# Substitutions in an antibody against a GOLD domain-containing protein

Our target is a GOLD domain-containing protein from Araneoidea.

Target sequence: MKKSERKLYLSPGVKRLSVTRFAKAELTFDVKIPNSYLEWEFETKSKDIGFGVYFKAHSVNKPKAIEIVPKQRIDTCFEPEAGVYRCEKPGTYILLFDNSYSWFYPKEIFYKTKINLPGEDGSEAIEPLA

Starting antibody Fv, numbered sequentially along each chain, with H: marking heavy-chain residues, L: light-chain residues and no prefix the target's: VH: EVKLVESGGGLVAPGGSLKLSCAASGFTSDYGAMSWVRQTPEKRLEWVAYIIGDEGYTYYPDTVKGRFTISRDNAKNTLYLQMSSLKSEDTAIYYCIRLTPTSSYWGQGTTLTVSS VL: DVLMTQTPLSLPVSLGDQASISCRSSQTLVDDDGYTGLEWYLQKPGQSPKLLIYRASNRDSGVPDRFSGSGSGTDFTLKISRVEAEDLGVYYCFQDFEKPFTFGGGTKLEIK

A model of the two together, with the target as the first chain:
């Protein structure tokens, strides 16, 4: 079986993220306008990665992350993983890439994300916060 | 500064049980791997257990599988090794280890002696 | 289990000498992606082991450049270009390529 014939990493505007062994990485998005759409597409260079999506409300006390997309190991050998979520509430949305289970292999993630405001067609990619 | 301090070692009769603890401090990153390694009186080093990933996946070699349980409390930065059905060949210095992508950090060890 | 064989068992030296320690594994420690599951540790008298070299050839932070690791496949070497008093102790090779992870039997570096 072979990897997807269409390669995300060749796409214009693609970003790269390296997640070391034993570790996790997060991409964070501050969504200020309710009902914006958070979109993502990613692929690993090889092997799998744990992936989940979380939400933290903008609160003064220590908000707990709310699970939006349950963390699951994803292998993109046939196609990139893609998704869209309607962000009903303002707050911090988090894409989690979990490689904490990996003894040997760092993971290279190629990704594109964007936030579309309500009623927009979503024409520009955005950078994750921090 | 990075520090790992083991405790809980002692003298135990064969067939007995003992729980080791390891307090970690000074680490600036939360990495998902910790281990126990023991050094026998003959100075041989043996990997005894590890715990890895958020889900806490564990591994034990056959020499201790079913008798030893590794666990951790991330809120307290503490690693544990619960040992049961102890044998004389379990006599060793037990080291706590924290793994980073490029290094390993070892405590000073705590000694278990299994003797009648 | 992967057997790790170190030679020599004891290596007497004079300060300033070059020292060379060998480690041989019963199976390859290198995968198709080029990852090498071989490390070197030094245990100084009265201390716990401390990492010197990871992935066969990379020095851990703070390790002097007189230490170098080399080798591939099943044969690995640790060299010390000019031995200093602080280098004395027992050297262990270690593989984390195949479970259960295993150590070599050790090489004692000591003064003649």
């Amino acid at each position: 079986m072979k990897k997807s014939e269409r390669k995300l990493y060749l796409s214009p505007g693609v970003k790269r993220l390296s997640v070391t062994r034993f570790a996790k990485a997060e991409l964070t998005f501050d969504v200020k306008i309710p009902n914006s759409y958070l979109e993502w597409e990613f692929e690993t260079k090889s092997k799998d990665i744990g992936f989940g999506v979380y939400f933290k409300a903008h609160s003064v006390n220590k908000p707990k992350a709310i699970e939006i997309v349950p963390k699951q190991r994803i292998d993109t050998c046939f196609e990139p993983e893609a998704g869209v979520y309607r962000c009903e509430k303002p707050g911090t949305y988090i894409l989690l890439f979990d490689n904490s289970y990996s003894w040997f292999y760092p993971k290279e993630i190629f990704y594109k994300t964007k936030i579309n405001l309500p009623g927009e067609d979503g024409s520009e990619a955005i950078e994750p916060l921090a | 500064e990075v520090k790992l301090v083991e405790s809980g070692g002692g003298l135990v009769a064969p067939g007995g049980s003992l729980k080791l603890s390891c307090a970690a401090s000074g680490f600036t990153s939360d990495y998902g791997a910790m281990s126990w390694v023991r050094q026998t009186p003959e100075k041989r080093l043996e990997w005894v257990a590890y715990i890895i990933g958020d889900e806490g996946y564990t591994y034990y070699p056959d020499t201790v599988k079913g008798r030893f349980t590794i666990s951790r409390d991330n809120a307290k930065n503490t690693l544990y090794l619960q040992m049961s059905s102890l044998k004389s060949e379990d006599t060793a210095i037990y080291y706590c280890i924290r793994l980073t992508p490029t290094s390993s950090y070892w405590g000073q060890g705590t000694t278990l002696t299994v003797s009648s | 289990d992967v057997l790790m064989t170190q030679t020599p068992l004891s290596l007497p030296v004079s300060l300033g000498d070059q020292a060379s320690i060998s480690c041989r594994s019963s199976q390859t420690l290198v995968d198709d992606d080029g990852y090498t599951g071989l490390e070197w540790y030094l245990q100084k008298p009265g201390q716990s082991p401390k990492l010197l070299i990871y992935r066969a050839s990379n020095r851990d932070s703070g390790v002097p450049d007189r230490f170098s690791g080399s080798g591939s496949g099943t044969d690995f070497t640790l060299k010390i270009s000019r031995v200093e008093a602080e280098d004395l102790g027992v050297y262990y090779c270690f593989q984390d390529f195949e479970k259960p992870f295993t150590f070599g039997g050790g090489t004692k570096l000591e003064i003649k």

Every structure and binding effect here is a computational prediction, with nothing measured by experiment.

## 1. H:L99E, L:D31Y and L:F97Y

We begin with H:L99E, L:D31Y and L:F97Y, together a large predicted loss for binding. In the starting design, H:Leu99 in CDR-H3 rests against the target's Phe22 and Trp103, L:Asp31 hydrogen-bonds to Tyr105, and L:Phe97 meets Phe104. The variant cannot be placed reliably on the target. Burying a charged glutamate between aromatic rings is a plausible cause, but we cannot separate the three substitutions. We keep the starting design.

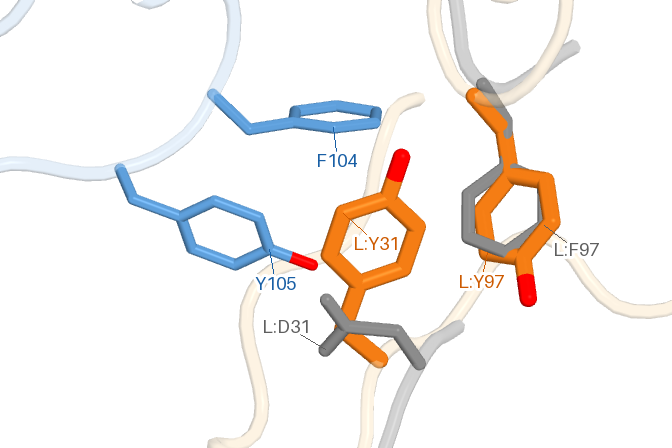
L:D31Y and L:F97Y, overlaid on the earlier pose near Phe104 and Tyr105, with old side chains gray, new ones orange and target residues blue. Here and below, any dashes link polar atoms that lie close in one sampled model; the text counts only contacts that most of the models share.

## 2. H:D54E

The predicted consequence of H:D54E is preserved binding. H:Asp54, in CDR-H2, forms salt bridges with Lys24 and Lys71 but sits near the like-charged Asp98. The longer glutamate keeps Lys24 and the backbone hydrogen bond to Ser100, while leaving both Lys71 and Asp98. A lost attraction may offset a relieved repulsion. The aspartate stays.

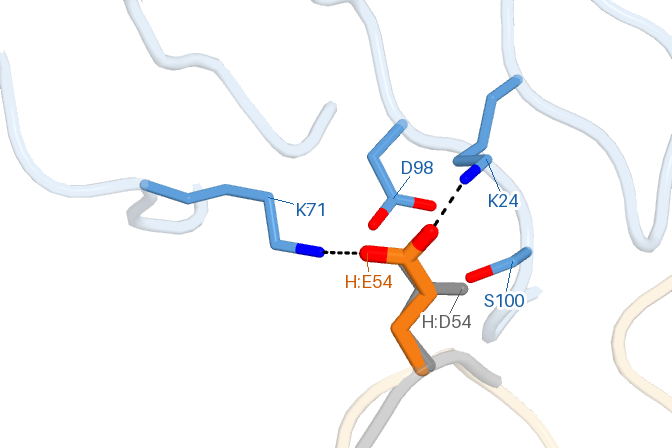
H:D54E with Lys24, Lys71, Asp98 and Ser100.

## 3. H:I52K

With H:I52K, the antibody is predicted to associate far less readily than the best design so far. H:Ile52, also in CDR-H2, nestles among Phe22, Tyr101 and Trp103. With lysine, no dependable binding position emerges. This aromatic cluster probably offers too little to compensate for burying a long, charged side chain, and we drop the substitution.

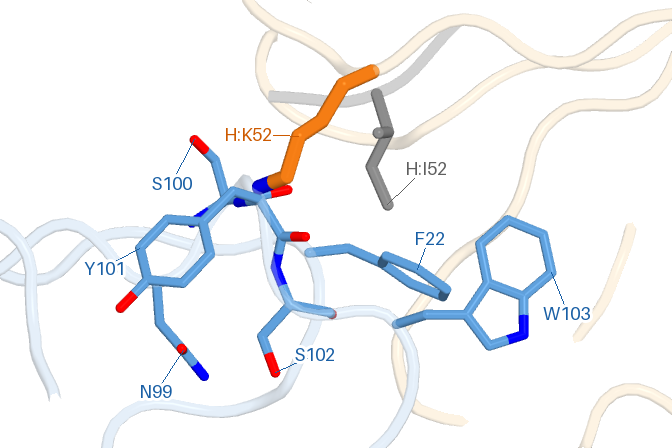
H:I52K overlaid on the earlier pose, near Phe22, Tyr101 and Trp103.

## 4. L:F97I

L:F97I is binding-neutral in the prediction. The phenylalanine in CDR-L3 lies against Phe104, whereas isoleucine only grazes it. Elsewhere, H:Thr100 gains a backbone hydrogen bond to Arg21. Either the ring contact contributes little or the new bond makes up for it. We keep phenylalanine.

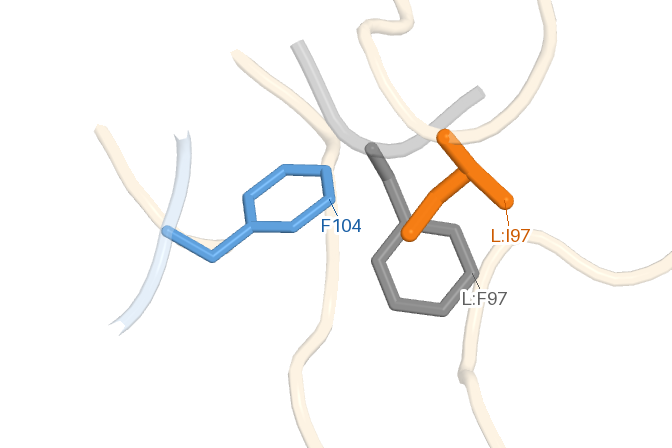
L:F97I beside Phe104.

## 5. H:I52V

For H:I52V, the computed consequence is greatly weakened binding. Valine is hydrophobic and branched like isoleucine, and just one carbon smaller, yet the variant has no trustworthy placement. In these surroundings, that carbon may help hold Phe22, Tyr101 and Trp103, though the contacts do not explain so large an effect. Isoleucine stays.

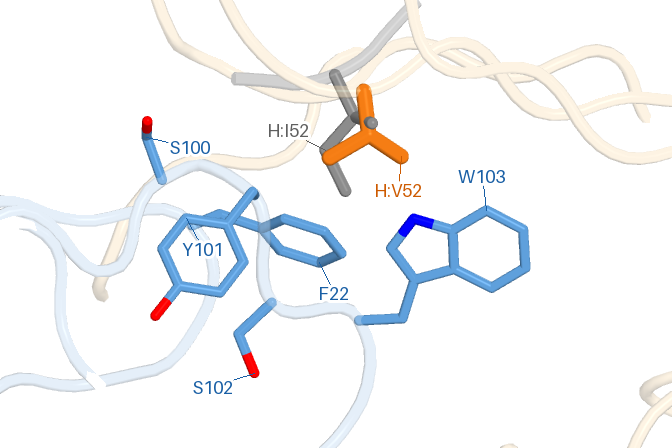
H:I52V with Phe22, Tyr101 and Trp103.

## 6. H:I52Y

The H:I52Y variant is expected to associate much less readily than the best design so far. An aromatic ring might seem a natural partner for Phe22, Tyr101 and Trp103, but again the modelled arrangement is uncertain. Tyrosine is probably too bulky for the space that isoleucine occupies. We still have the starting design.

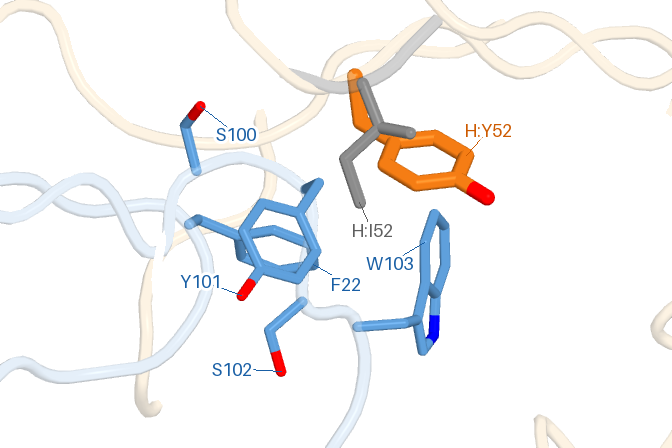
H:I52Y with Phe22, Tyr101 and Trp103.

## 7. H:A33G, H:Y50A and H:L99F

Together, H:A33G, H:Y50A and H:L99F are a predicted gain for binding. H:Ala33 in CDR-H1 leans on Phe22, while its replacement only brushes Phe22 and Trp103. H:Ala50 in CDR-H2 still contacts Trp103, as the tyrosine does, and H:Phe99 takes over leucine's contacts with both rings. Perhaps the two smaller residues make room for the larger one, though we cannot credit any single substitution.

Elsewhere, L:Glu39 gains a salt bridge with Arg21. The backbone hydrogen bond from H:Gly32 to Phe22 disappears, as do the hydrogen bond from L:Asp31 to Tyr105 and the packing of H:Asp54 against Lys24. We carry all three substitutions forward.

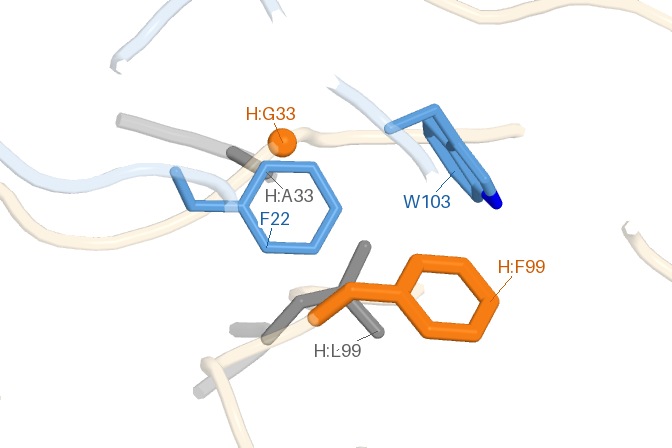
H:L99F and H:A33G with Phe22 and Trp103.

## 8. H:G53Y

The modelled consequence of H:G53Y is severely weakened binding. H:Gly53 in CDR-H2 makes a backbone-to-backbone hydrogen bond with Ser100, and with tyrosine the antibody finds no convincing position. Glycine allows close approach and unusual backbone angles, and a large side chain could disturb either. We retain glycine.

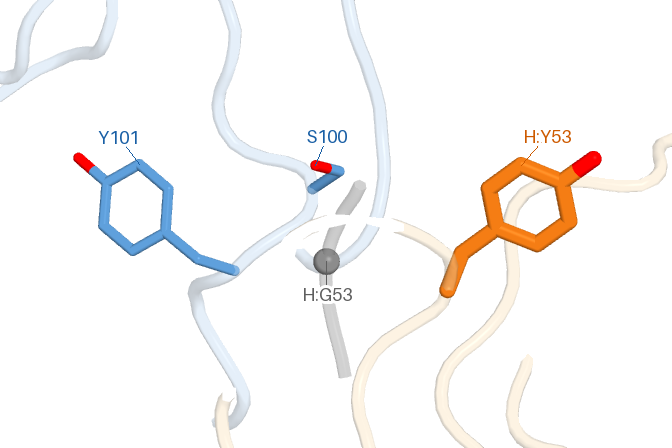
H:G53Y overlaid on the earlier pose, near Ser100 and Tyr101.

## 9. L:Y35N

With L:Y35N, the antibody is predicted to associate more readily than the best design so far. Both tyrosine and asparagine at this CDR-L1 position touch Phe104 and Pro106, so the large ring is unnecessary for reaching them. Across the interface, H:Ile52 picks up contacts with Phe22 and Ser102, while H:Asp54 loses its backbone hydrogen bond to Ser100. The smaller side chain may let the target loop settle differently. We carry it forward.

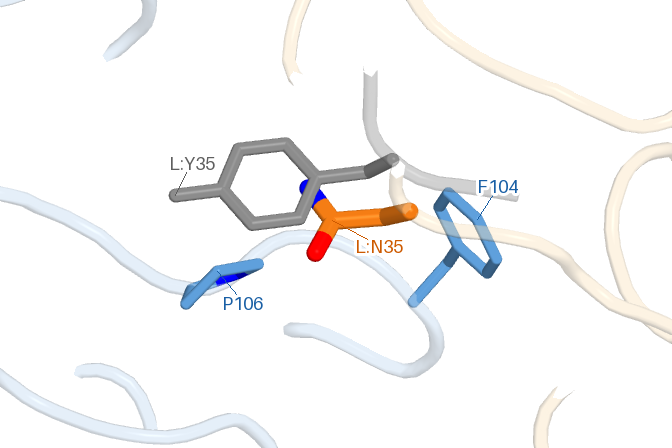
L:Y35N with Phe104 and Pro106.

## 10. L:F97Y

L:F97Y, now on its own, is predicted to be binding-neutral. Tyrosine meets Phe104 just as phenylalanine does, and H:Gly32 regains its backbone hydrogen bond with Phe22. The added hydroxyl seems tolerated, which hints that the loss in variant 1 comes from the other substitutions, although the background differs. We keep phenylalanine.

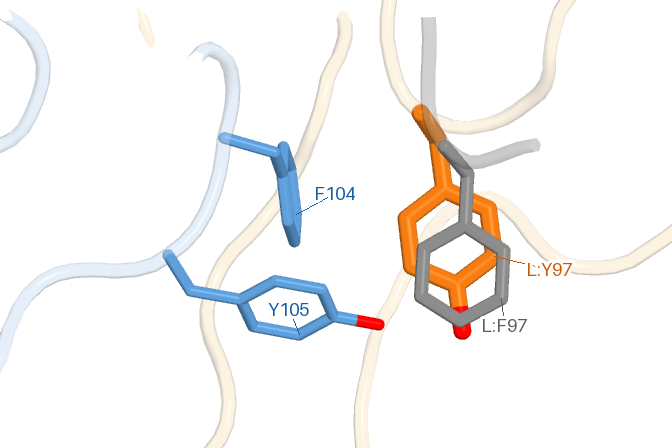
L:F97Y with Phe104 and Tyr105.

## 11. L:D33A

The predicted consequence of L:D33A is weakened binding. L:Asp33 in CDR-L1 forms a salt bridge with Lys45, which alanine cannot do. The antibody adopts a different pose, with L:Ala33 against the target's Ala25. We infer that the charge pair helps orient the antibody, and we keep the aspartate.

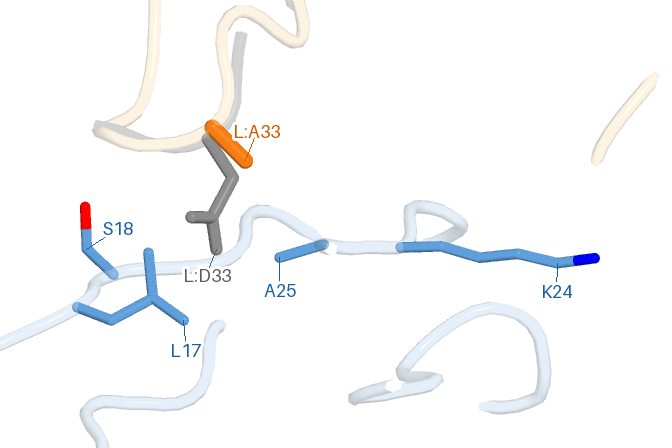
L:D33A with the previous binder overlaid on the new pose, near Leu17, Ser18, Lys24 and Ala25.

## 12. H:F99I

The H:F99I variant is computed to associate less readily than the best design so far. Isoleucine still reaches Phe22 and Trp103, but H:Ile52 loses contact with Ser102. A broad, flat ring probably fills the space beside these aromatics better than a branched side chain does, so hydrophobicity alone seems insufficient. Phenylalanine stays.

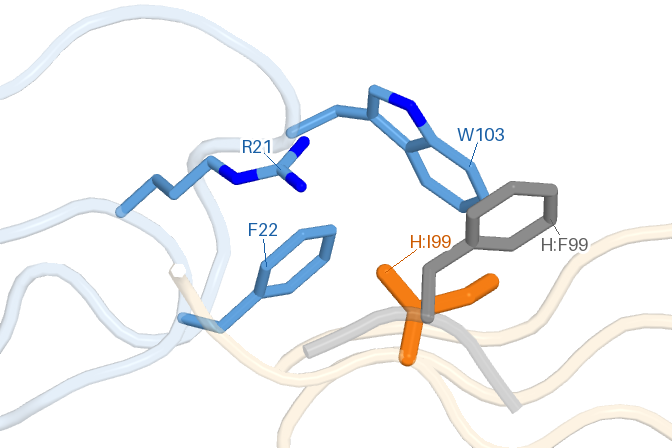
H:F99I with Arg21, Phe22 and Trp103.

## 13. H:I52Y, L:D31N and L:F101I

H:I52Y, L:D31N and L:F101I together are a large predicted loss for binding. H:Tyr52 keeps Tyr101 and Trp103 but gives up isoleucine's contacts with Phe22 and Ser102. L:Asn31 keeps Tyr105 and loses Phe104. In CDR-L3, L:Ile101 retains phenylalanine's contact with Trp103 and adds Phe104.

Their neighbours rearrange too. H:Trp47 reaches Trp103, L:Lys99 reaches Phe104, L:Asp96 shifts from Trp103 to Phe104, and L:Asn35 leaves Phe104 and Pro106. Variant 6 makes the tyrosine a suspect, but its share here is not isolated. We keep none of the three.

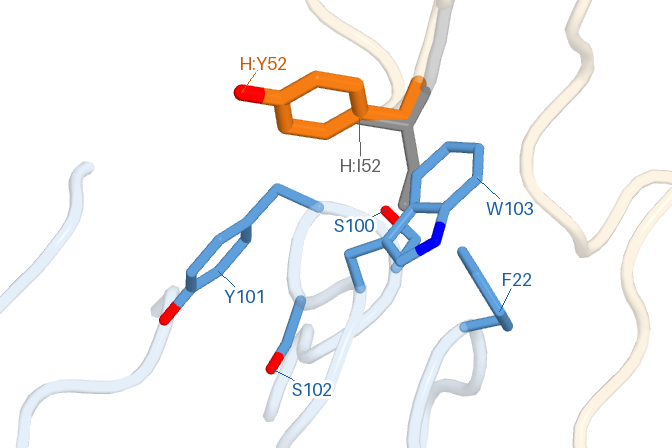
H:I52Y with Phe22, Tyr101, Ser102 and Trp103.

## 14. H:I52V

In the current background, the predicted consequence of H:I52V is strengthened binding. Valine holds Phe22, Tyr101 and Trp103 and lets go of Ser102, while H:Asp54 recovers its backbone hydrogen bond to Ser100.

Recall that this same substitution is a large predicted loss in variant 5. The design now carries H:Gly33, H:Ala50, H:Phe99 and L:Asn35, which may reshape the site so that a shorter side chain lets CDR-H2 sit better. A substitution's value can depend on the rest of the interface. We carry valine forward.

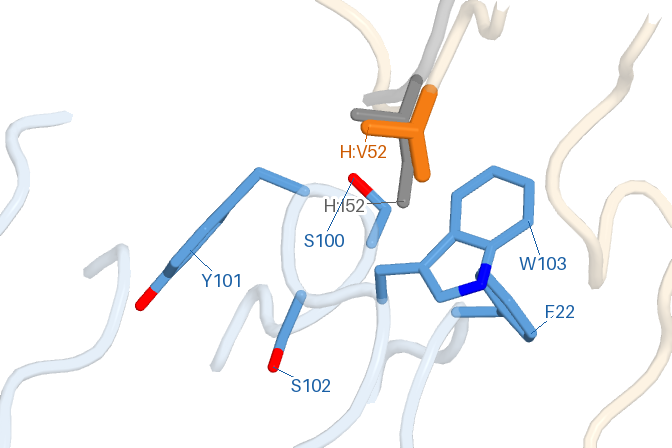
H:I52V with Phe22, Ser100, Tyr101, Ser102 and Trp103.

## 15. L:G37R

With L:G37R, the antibody is expected to associate far less readily than the best design so far. L:Gly37 in CDR-L1 makes only glancing contact with Phe104, and the arginine variant cannot be positioned with confidence. Arginine may crowd the target loop or bring positive charge too near Arg21. We keep glycine.

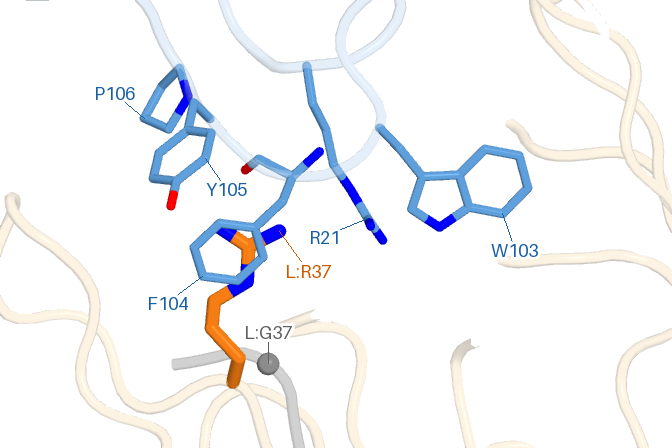
L:G37R overlaid on the earlier pose, near Arg21, Trp103, Phe104, Tyr105 and Pro106.

## The final design

The best design overall is variant 14, carrying H:A33G, H:Y50A, H:I52V, H:L99F and L:Y35N. Its interface is modelled with confidence, and its predicted binding is far better than that of the starting design.

Final sequence: VH: EVKLVESGGGLVAPGGSLKLSCAASGFTSDYGGMSWVRQTPEKRLEWVAAIVGDEGYTYYPDTVKGRFTISRDNAKNTLYLQMSSLKSEDTAIYYCIRFTPTSSYWGQGTTLTVSS VL: DVLMTQTPLSLPVSLGDQASISCRSSQTLVDDDGNTGLEWYLQKPGQSPKLLIYRASNRDSGVPDRFSGSGSGTDFTLKISRVEAEDLGVYYCFQDFEKPFTFGGGTKLEIK

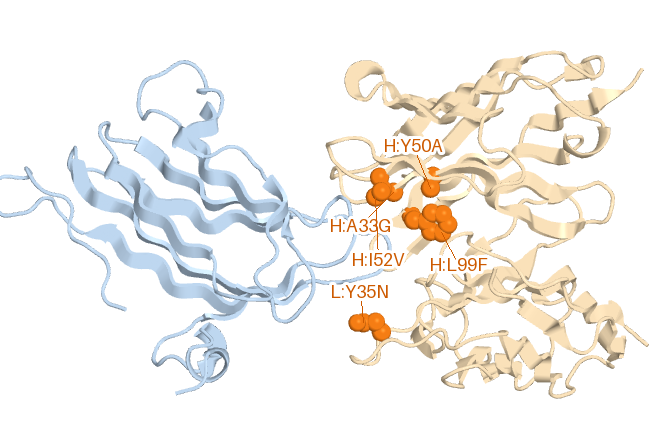
The final complex, with the target pale blue, the binder pale orange and side chains that differ from the start as orange spheres.

## What this target wants from a binder

The predictions favor a closely fitted hydrophobic surface against the target's Phe22, Tyr101 and Trp103. That means phenylalanine at H:99 and a compact branched residue at H:52, with H:Gly33 and H:Ala50 nearby. Valine is preferred at H:52 in the final surroundings, and isoleucine in the starting ones. H:Tyr57 and L:Phe101 complete this surface. Beside Phe104, the predictions prefer asparagine to tyrosine at L:35, while L:97 accepts phenylalanine, tyrosine or isoleucine.

Around that core, they favor acidic side chains facing the target's positive charges: L:Asp33 for Lys45, and aspartate or glutamate at H:54 for Lys24. H:Glu55 also pairs with Lys71, and L:Glu39 and L:Asp96 with Arg21, though no variant tests those positions. Backbone hydrogen bonds tie CDR-H2 to Ser100 and CDR-H3 to Arg21.

The predictions argue against charge or a bulky ring at H:52, isoleucine at H:99, removing the acid at L:33, and large side chains in place of H:Gly53 or L:Gly37.